# Shaping a nanobody against a Clostridium tetratricopeptide repeat protein

The nanobody covers a largely helical surface of a Clostridium tetratricopeptide repeat protein, where aromatic and aliphatic side chains lie among polar and positively charged ones. Every structure and binding outcome here comes from computation, not experiment.

Target sequence: MKNALEIDSKHFRILFNMGVFNKKLGNLDLAEEYYKKSIEENPYYPYSYLNYAVMYRAKEDYKRAIEIINKGIEENEDEGFLYYNRACFYVAINELDLALEDVLKSIELNDFFEDYMKKDEELDGIRNLEKYKKMF

Starting nanobody: EVQLVESGGGLVQPGGSLRLSCAASGGTYSDNFFGWFRQAPGKEREFVAAIDTDGGSTAYADSVKGRFTISADNSKNTAYLQMNSLKPEDTAVYYCAKADPLGFTDWGQGTLVTVSS

The predicted pose of the binder on its target:
């Protein structure tokens, strides 16, 4: 069992990274606890929501992953990678129109995602949509 | 690609001290977070200590608190683990790792610490 933070600082970054380390070590319950604490300390740190949601994606619990990302978006509305990752979750549950909307939002926020999504096999499910073909 | 090289292990008597180093090279880091881990024979790898070099915040496993101190030298992209009052149960291969928001570096080969007696 991995030990909790003992230090005099409750810095949200160290809480977040303890989540990352515990996930890598296979201590998934403890990793989740650290991500939640990081969010409590700083709800405006989008990486906490992403890494937390990805844990549920790994369990193929996409409904829960989307719920976590939705909360992250609520607090970080201008962070393109949150929409990009929600699009990937939407593809996984065959919500292809919603996935395309999220891809477009991510590109609007950061045009880096346009070239990135064209190469990303995880998003292949949206490429036959009529709206996708008209735009790309 | 980032490479991590651990060094400073060796054989030491109970009550002794060692200082481990973790030198990072290659690649570009956006996160200044180092972690030390260890794996004793037949056991799972466990957390030892971590430092966020941007603010100096640290964390320690209960089993090493008061005996181990993690520090960093950002100019050398190196983290250190000062291990004092060593006990036979500290015998393990010690690994370092860095984290960033999107990933975790793979483990290196590690450095062996043996506390005999």
């Amino acid at each position: 069992m991995k030990n909790a933070l003992e230090i005099d600082s409750k810095h949200f970054r160290i809480l977040f990274n303890m989540g990352v380390f515990n996930k890598k070590l296979g201590n998934l319950d403890l990793a989740e606890e650290y991500y939640k604490k990081s969010i409590e300390e700083n709800p405006y740190y989008p990486y906490s929501y992403l890494n937390y949601a990805v844990m549920y994606r790994a369990k193929e619990d996409y409904k829960r992953a989307i719920e976590i990302i939705n909360k992250g978006i609520e607090e970080n509305e201008d962070e393109g990678f949150l929409y990009y990752n929600r699009a990937c979750f939407y593809v996984a549950i065959n919500e292809l129109d919603l996935a395309l909307e999220d891809v477009l939002k991510s590109i609007e926020l950061n045009d880096f995602f346009e070239d990135y999504m064209k190469k990303d096999e995880e998003l292949d499910g949206i490429r036959n949509l009529e709206k996708y073909k008209k735009m790309f | 690609e980032v490479q991590l090289v651990e060094s400073g292990g060796g054989l030491v008597q109970p009550g002794g001290s060692l200082r481990l180093s973790c030198a990072a090279s290659g690649g570009t880091y956006s996160d200044n977070f180092f972690g030390w881990f260890r794996q004793a024979p037949g056991k799972e790898r466990e957390f030892v200590a971590a430092i966020d070099t941007d603010g100096g915040s640290t964390a320690y496993a209960d089993s090493v608190k008061g005996r181990f101190t993690i520090s960093a030298d950002n100019s050398k992209n190196t983290a250190y683990l000062q291990m004092n009052s060593l006990k036979p149960e500290d015998t393990a291969v010690y690994y370092c790792a860095k984290a960033d928001p999107l990933g975790f570096t793979d483990w290196g080969q590690g450095t062996l610490v043996t506390v005999s007696s």

Numbering is sequential along each chain, and residues are the nanobody's unless assigned to the target.

Initially, Asp31, Asp52 and Asp54 form salt bridges with target Arg13. Phe33, Phe37 and Ala99 gather around target Phe21, while Pro101 and Leu102 rest against target Tyr47. This design is the current lead until a candidate improves on it.

## Thr58→Val and Pro101→Ile

What happens with valine in CDR2 and isoleucine in CDR3?

Result: This candidate is expected to be a weaker binder. Thr58 only grazes target Ile14, but Pro101 meets target Tyr47 and hydrogen-bonds through its backbone to target Asn51. Proline's rigidity may support that arrangement, though the candidate has no reliable pose to inspect.

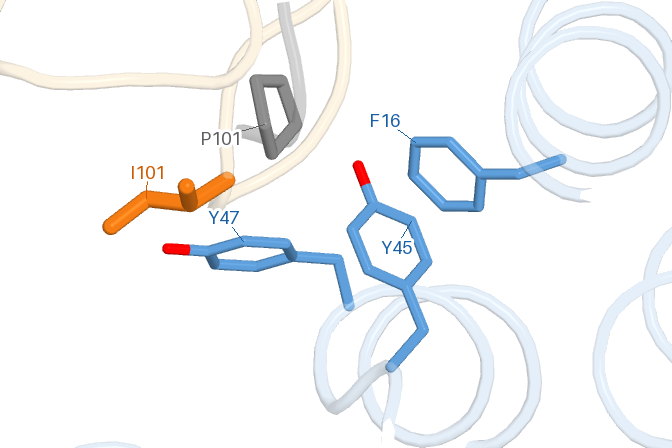
Pro101→Ile near target Phe16, Tyr45 and Tyr47, with the old side chain gray, the new orange and target residues blue. Here and below, any dashes link polar atoms that lie close in one sampled model; the discussion ignores those that don't recur across predictions.

## Asp54→Asn and Leu102→Lys

Does it help to remove a negative charge from CDR2 and add a positive one to CDR3?

Result: The pair is predicted to diminish binding. Asparagine cannot reproduce the salt bridge to target Arg13, and lysine replaces a hydrophobic partner of target Tyr47. Either could matter, and the new contacts are uncertain.

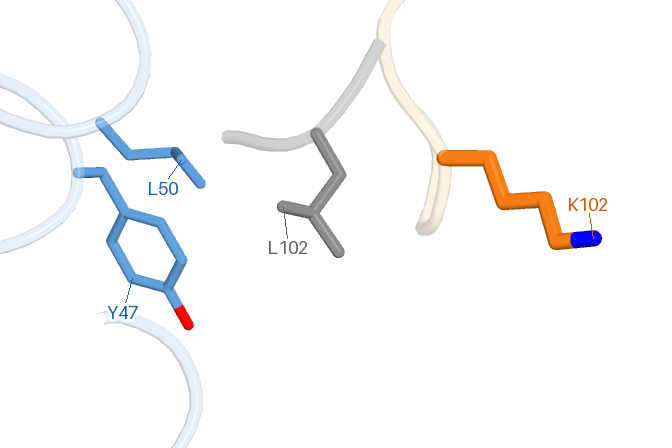
Leu102→Lys, overlaid on the earlier pose, beside target Tyr47 and Leu50.

## Asp54→Trp and Ala99→Met

How do larger side chains fare in these two loops?

Result: By the model, binding is less likely. No dependable pose emerges. Asp54's charge pairing with target Arg13 is removed, and methionine may crowd the spot where Ala99 meets target Phe21.

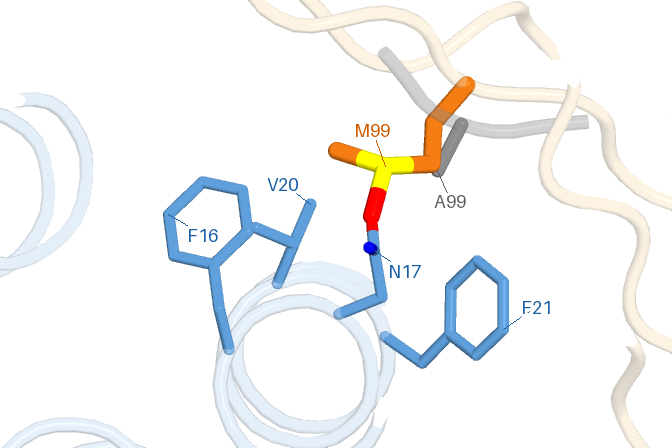
Ala99→Met among target Phe16, Asn17, Val20 and Phe21.

## Gly55→Asp and Ala97→Asn

What if two small residues, in CDR2 and CDR3, become polar?

Result: The mutations are predicted to boost binding, and both enter the current lead. Asp55 hydrogen-bonds to target His11, where glycine had no steady partner. Position 97 trades a faint touch on target Phe21 for packing and a hydrogen bond with target Lys24, which also bonds to Lys98's backbone. Either mutation could supply the gain.

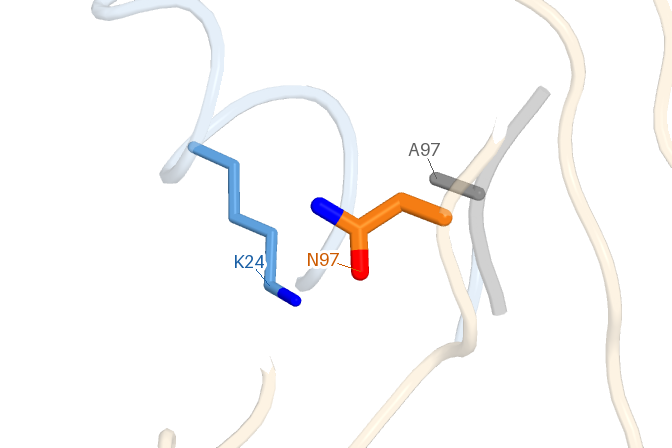
Ala97→Asn beside target Lys24.

## Phe34→Arg and Pro101→Ile

What does arginine in CDR1 do alongside isoleucine at 101?

Result: The combination is predicted to be severely damaging. The model cannot place it confidently. Phe34 hardly reaches target Phe21 but may support the nanobody's fold, while replacing Pro101 risks its contacts with target Phe16, Tyr47 and Asn51.

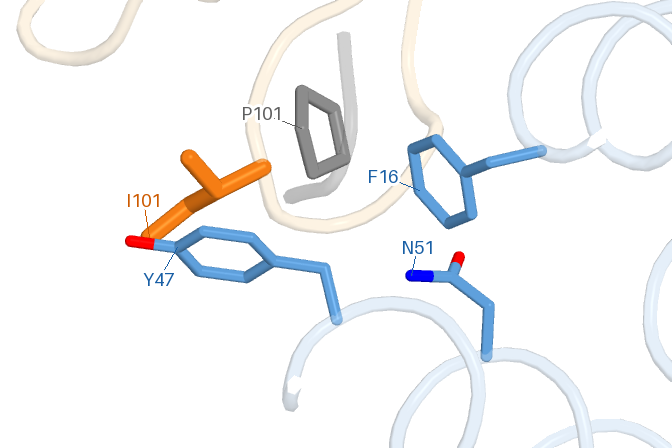
Pro101→Ile near target Phe16, Tyr47 and Asn51.

## Tyr29→Glu and Ser57→Thr

Do an acid in CDR1 and an extra methyl in CDR2 matter?

Result: Together they are predicted to be tolerated, without gain, so neither is kept. Tyr29's hydrogen bond to target Tyr47 disappears, while position 57 keeps target Ile14 and adds target His11. These effects may cancel.

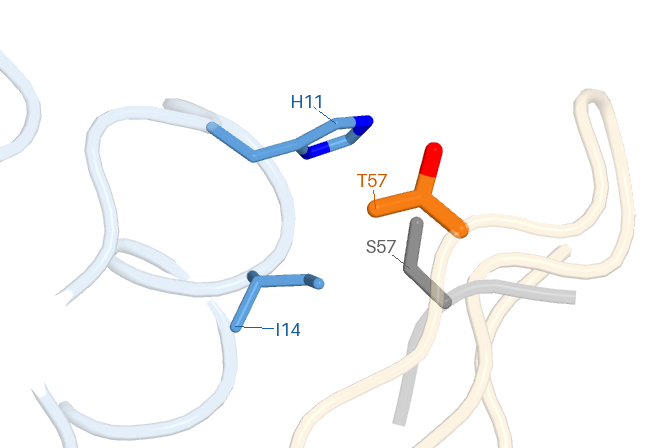
Ser57→Thr beside target His11 and Ile14.

## Gly35→Ser and Pro101→Ile

And if serine in CDR1 accompanies isoleucine at 101?

Result: A much weaker binder is expected. Gly35 only skims target Phe21, and the new pose is unresolved. All three candidates lacking Pro101 fare poorly, suggesting that its fit against target Tyr47 matters, although none changes it alone.

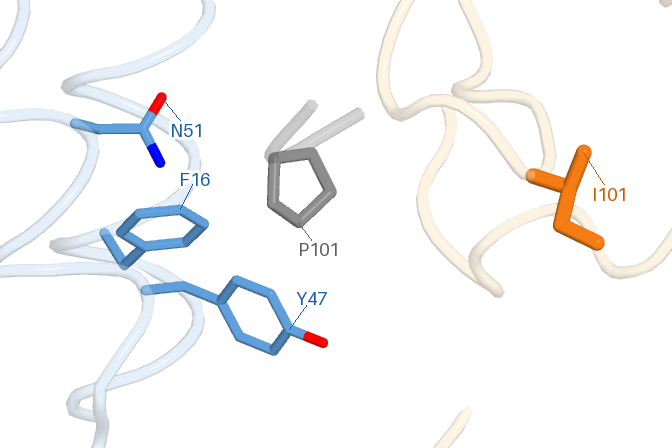
Pro101→Ile, overlaid on the earlier pose, with target Phe16, Tyr47 and Asn51.

## Thr105→Ser

What is one methyl group worth at this CDR3 position?

Result: Predicted binding is essentially unchanged, and threonine stays. Both side chains merely brush target Lys24, so there is probably little to lose.

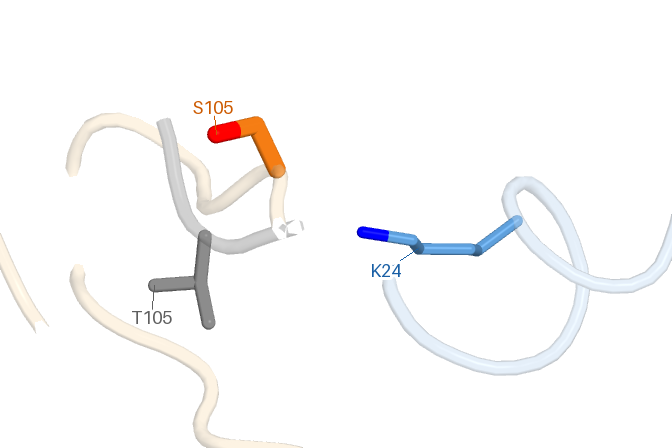
Thr105→Ser beside target Lys24.

## Asp52→Glu and Ala59→Met

Does CDR2 benefit from longer side chains?

Result: This candidate is less likely to bind, by the model. Glu52 keeps the charge but loses the salt bridge to target Arg13, suggesting that geometry counts too. Position 59 moves from target Ile7 to target Met18, and Asn97 and Lys98 lose their hydrogen bonds to target Lys24.

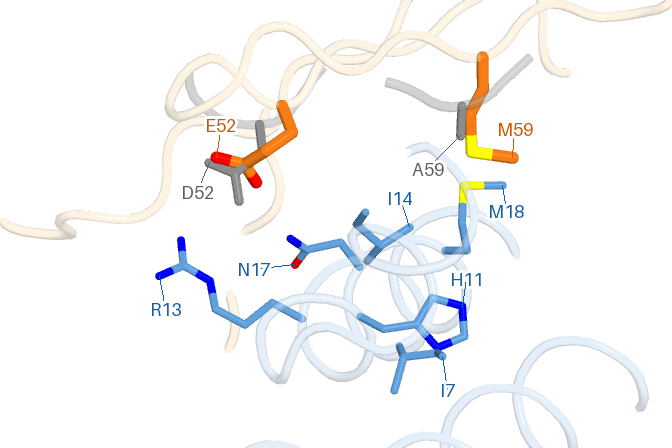
Ala59→Met and Asp52→Glu with target Ile7, Arg13, Asn17 and Met18.

## Asp54→Gly and Asp100→Tyr

What follows from replacing an aspartate in both CDR2 and CDR3?

Result: Binding is predicted to diminish. Gly54 gives up the salt bridge to target Arg13, and Tyr100 finds no steady partner where aspartate grazed target Val20. The nanobody shifts, losing both hydrogen bonds to target Lys24.

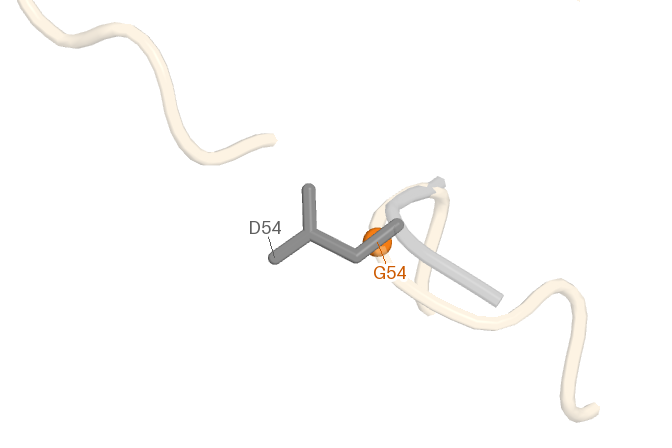
Asp54→Gly, with the old binder overlaid on the new pose and no target residue close enough to draw.

## Phe34→Leu and Leu102→Gly

How about trimming two hydrophobic residues?

Result: The trimming is predicted to be damaging. Position 34 remains marginal to target Phe21, while Gly102 loses leucine's light touch on target Leu50. Pro101's backbone bond to target Asn51 also goes, perhaps because glycine loosens the loop.

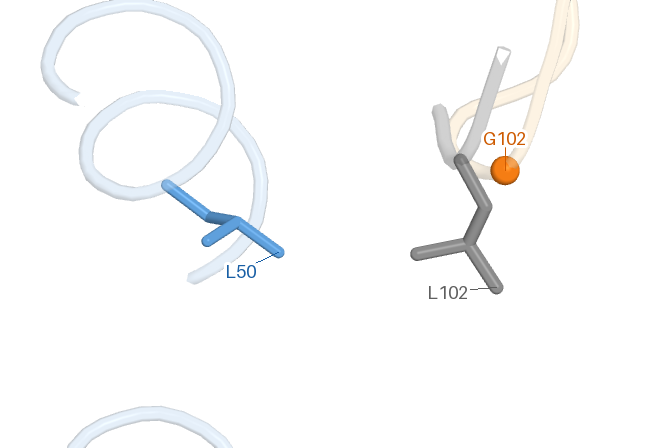
Leu102→Gly near target Leu50.

## Asp52→His and Ser57→Asp

Can CDR2's negative charge move from 52 to 57?

Result: The candidate is expected to be a weaker binder. His52 meets target Arg13 with a hydrogen bond and packing instead of a salt bridge, and Lys98's bond to target Lys24 disappears. New links, Asp57 to target His11 and Asp55 to target Arg13, apparently do not compensate.

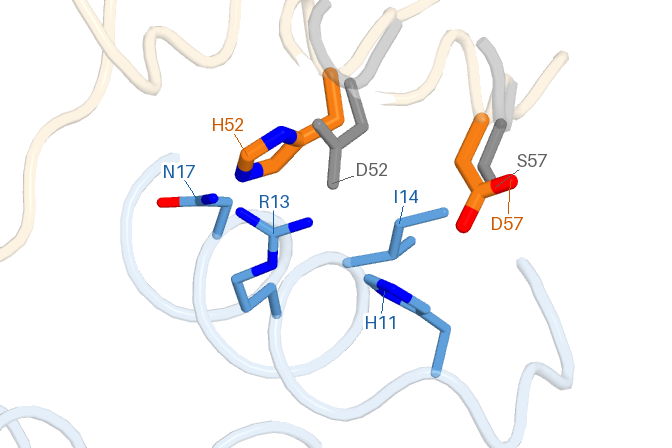
Asp52→His and Ser57→Asp with target His11, Arg13, Ile14 and Asn17.

## Asn97→Ala and Leu102→Phe

What if alanine returns to 97 while 102 becomes aromatic?

Result: This pair is predicted to be advantageous and joins Asp55 in the current lead. Where leucine only grazed target Leu50, Phe102 nestles against target Tyr47, Leu50 and Phe81, and Gly103's backbone bonds to target Asn51. Ala97 rests on target Phe21. The added packing plausibly outweighs the lost hydrogen bonds to target Lys24.

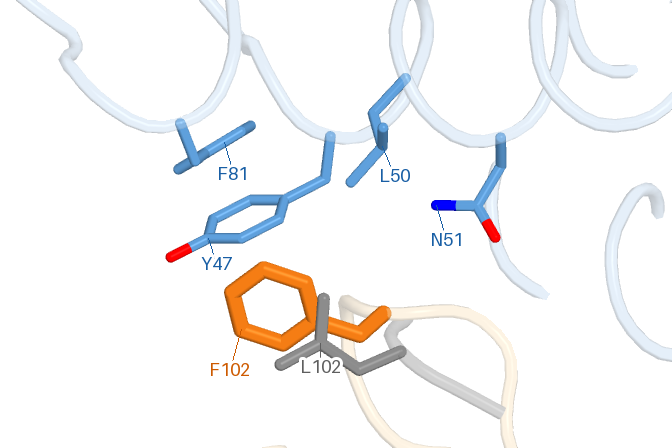
Leu102→Phe among target Tyr47, Leu50, Asn51 and Phe81.

## Thr105→Val

Does exchanging a hydroxyl for a methyl make a difference?

Result: A stronger binder is expected, and valine is carried forward. Thr105 by now contacts target Phe21 and Lys24; valine keeps both and adds target Val20. With shape nearly conserved, the gain probably reflects a better match to nonpolar surroundings.

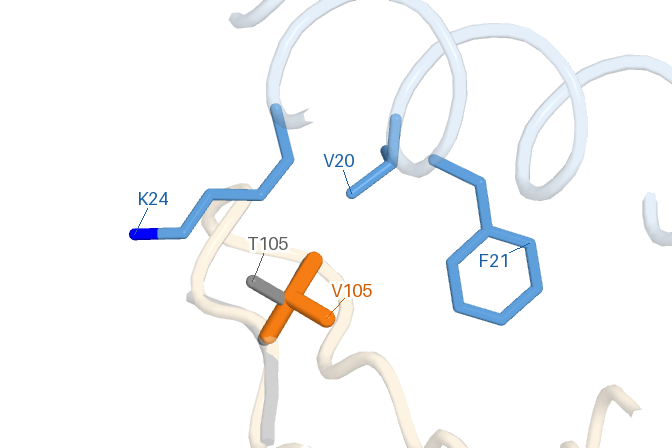
Thr105→Val against target Val20, Phe21 and Lys24.

## Phe33→Ala and Asp54→Trp

What happens when CDR1 loses an aromatic residue and CDR2 gains one?

Result: By the model, binding becomes more likely, and the current lead takes both mutations. The pose shifts, and Trp54 lies against target Arg13, which Asp54 by now scarcely reached. Ala33 releases target Ile14 but keeps target Asn17 and Phe21. Ala50 now meets target Phe21, and Asp52 hydrogen-bonds to target Asn17. Aromatic rings suit arginine's flat cation, and alanine may allow the resettling, but their contributions cannot be separated.

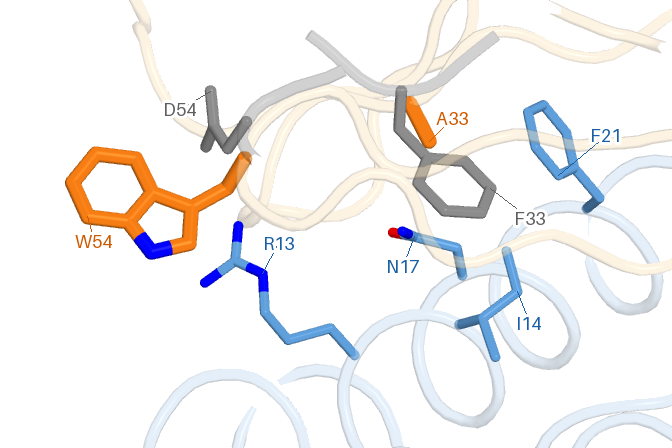
Phe33→Ala and Asp54→Trp with target Arg13, Ile14, Asn17 and Phe21.

## Thr58→Ser and Val105→Tyr

How do a smaller residue at 58 and a larger one at 105 fare?

Result: They are predicted to diminish binding. Position 58 stays peripheral, while Tyr105 contacts target Val20 and Lys24 but loses target Phe21. Asp31's salt bridge to target Arg13 and Gly103's bond to target Asn51 vanish, possibly because the ring disturbs the fit.

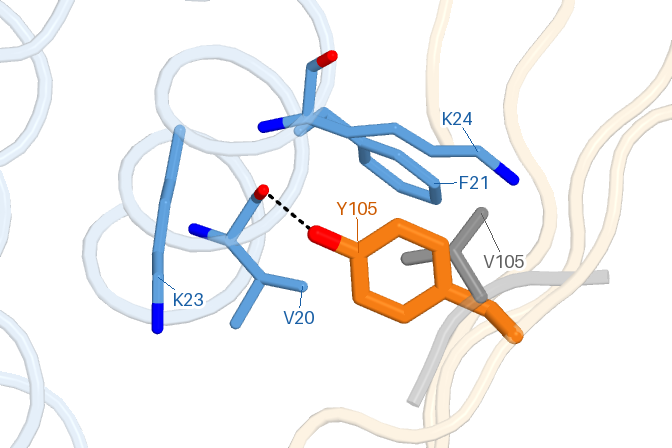
Val105→Tyr near target Val20, Phe21, Lys23 and Lys24.

## Gly35→Leu and Ser57→Ala

Does making CDR1 and CDR2 more hydrophobic help?

Result: The model finds binding about equally likely, so the current lead stands. Leu35 packs against target Asn17 and Phe21, where glycine contributed little, but the pose shifts and Ala33 loses those same partners. Position 57 switches from target Ile14 to target His11. Contacts seem mostly redistributed.

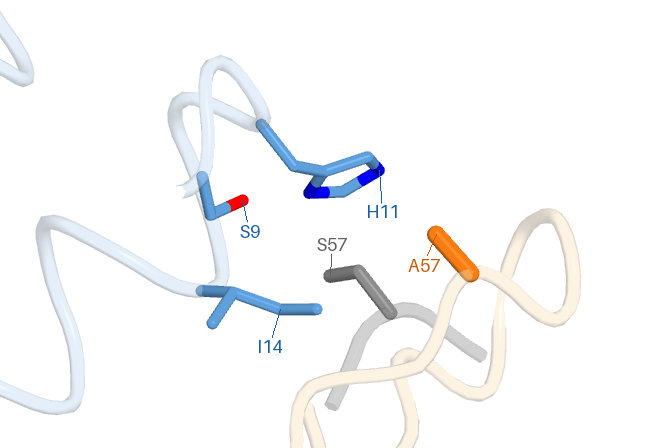
Ser57→Ala near target Ser9, His11 and Ile14.

## What this target wants

The best design carries Phe33→Ala, Asp54→Trp, Gly55→Asp, Leu102→Phe and Thr105→Val. Its interface is confidently modelled, and it is expected to be a far stronger binder than the starting nanobody.

Final sequence: EVQLVESGGGLVQPGGSLRLSCAASGGTYSDNAFGWFRQAPGKEREFVAAIDTWDGSTAYADSVKGRFTISADNSKNTAYLQMNSLKPEDTAVYYCAKADPFGFVDWGQGTLVTVSS

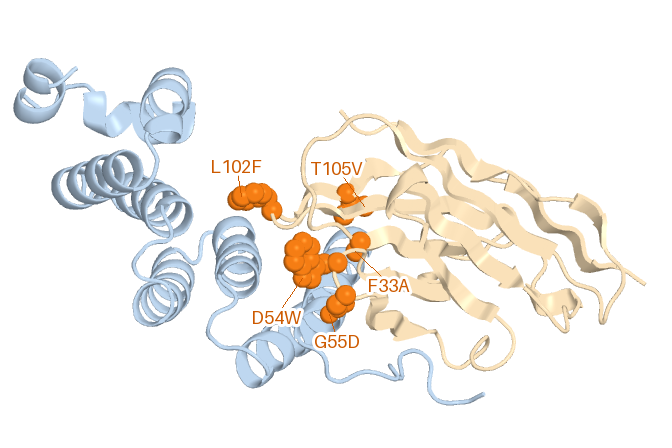
The final complex, with the target pale blue, the binder pale orange and side chains that differ from the start as orange spheres.

Around target Arg13 and His11, the predictions favor short acids at 31, 52 and 55, plus tryptophan at 54 when paired with alanine at 33. Over target Met18, Phe21 and Leu25, they favor mostly nonpolar cover: alanines at 33, 50, 59 and 99, compact Val105, and framework Phe37, Arg45, Phe47 and Trp107. Near target Tyr47, Leu50 and Phe81, they favor Pro101 followed by an aromatic residue, with backbone hydrogen bonds to target Asn51.

The predictions disfavor isoleucine at 101, glutamate or histidine at 52, lysine or glycine at 102, methionine at 99 and tyrosine at 105. Each appears only alongside another mutation, so these cautions remain inferences.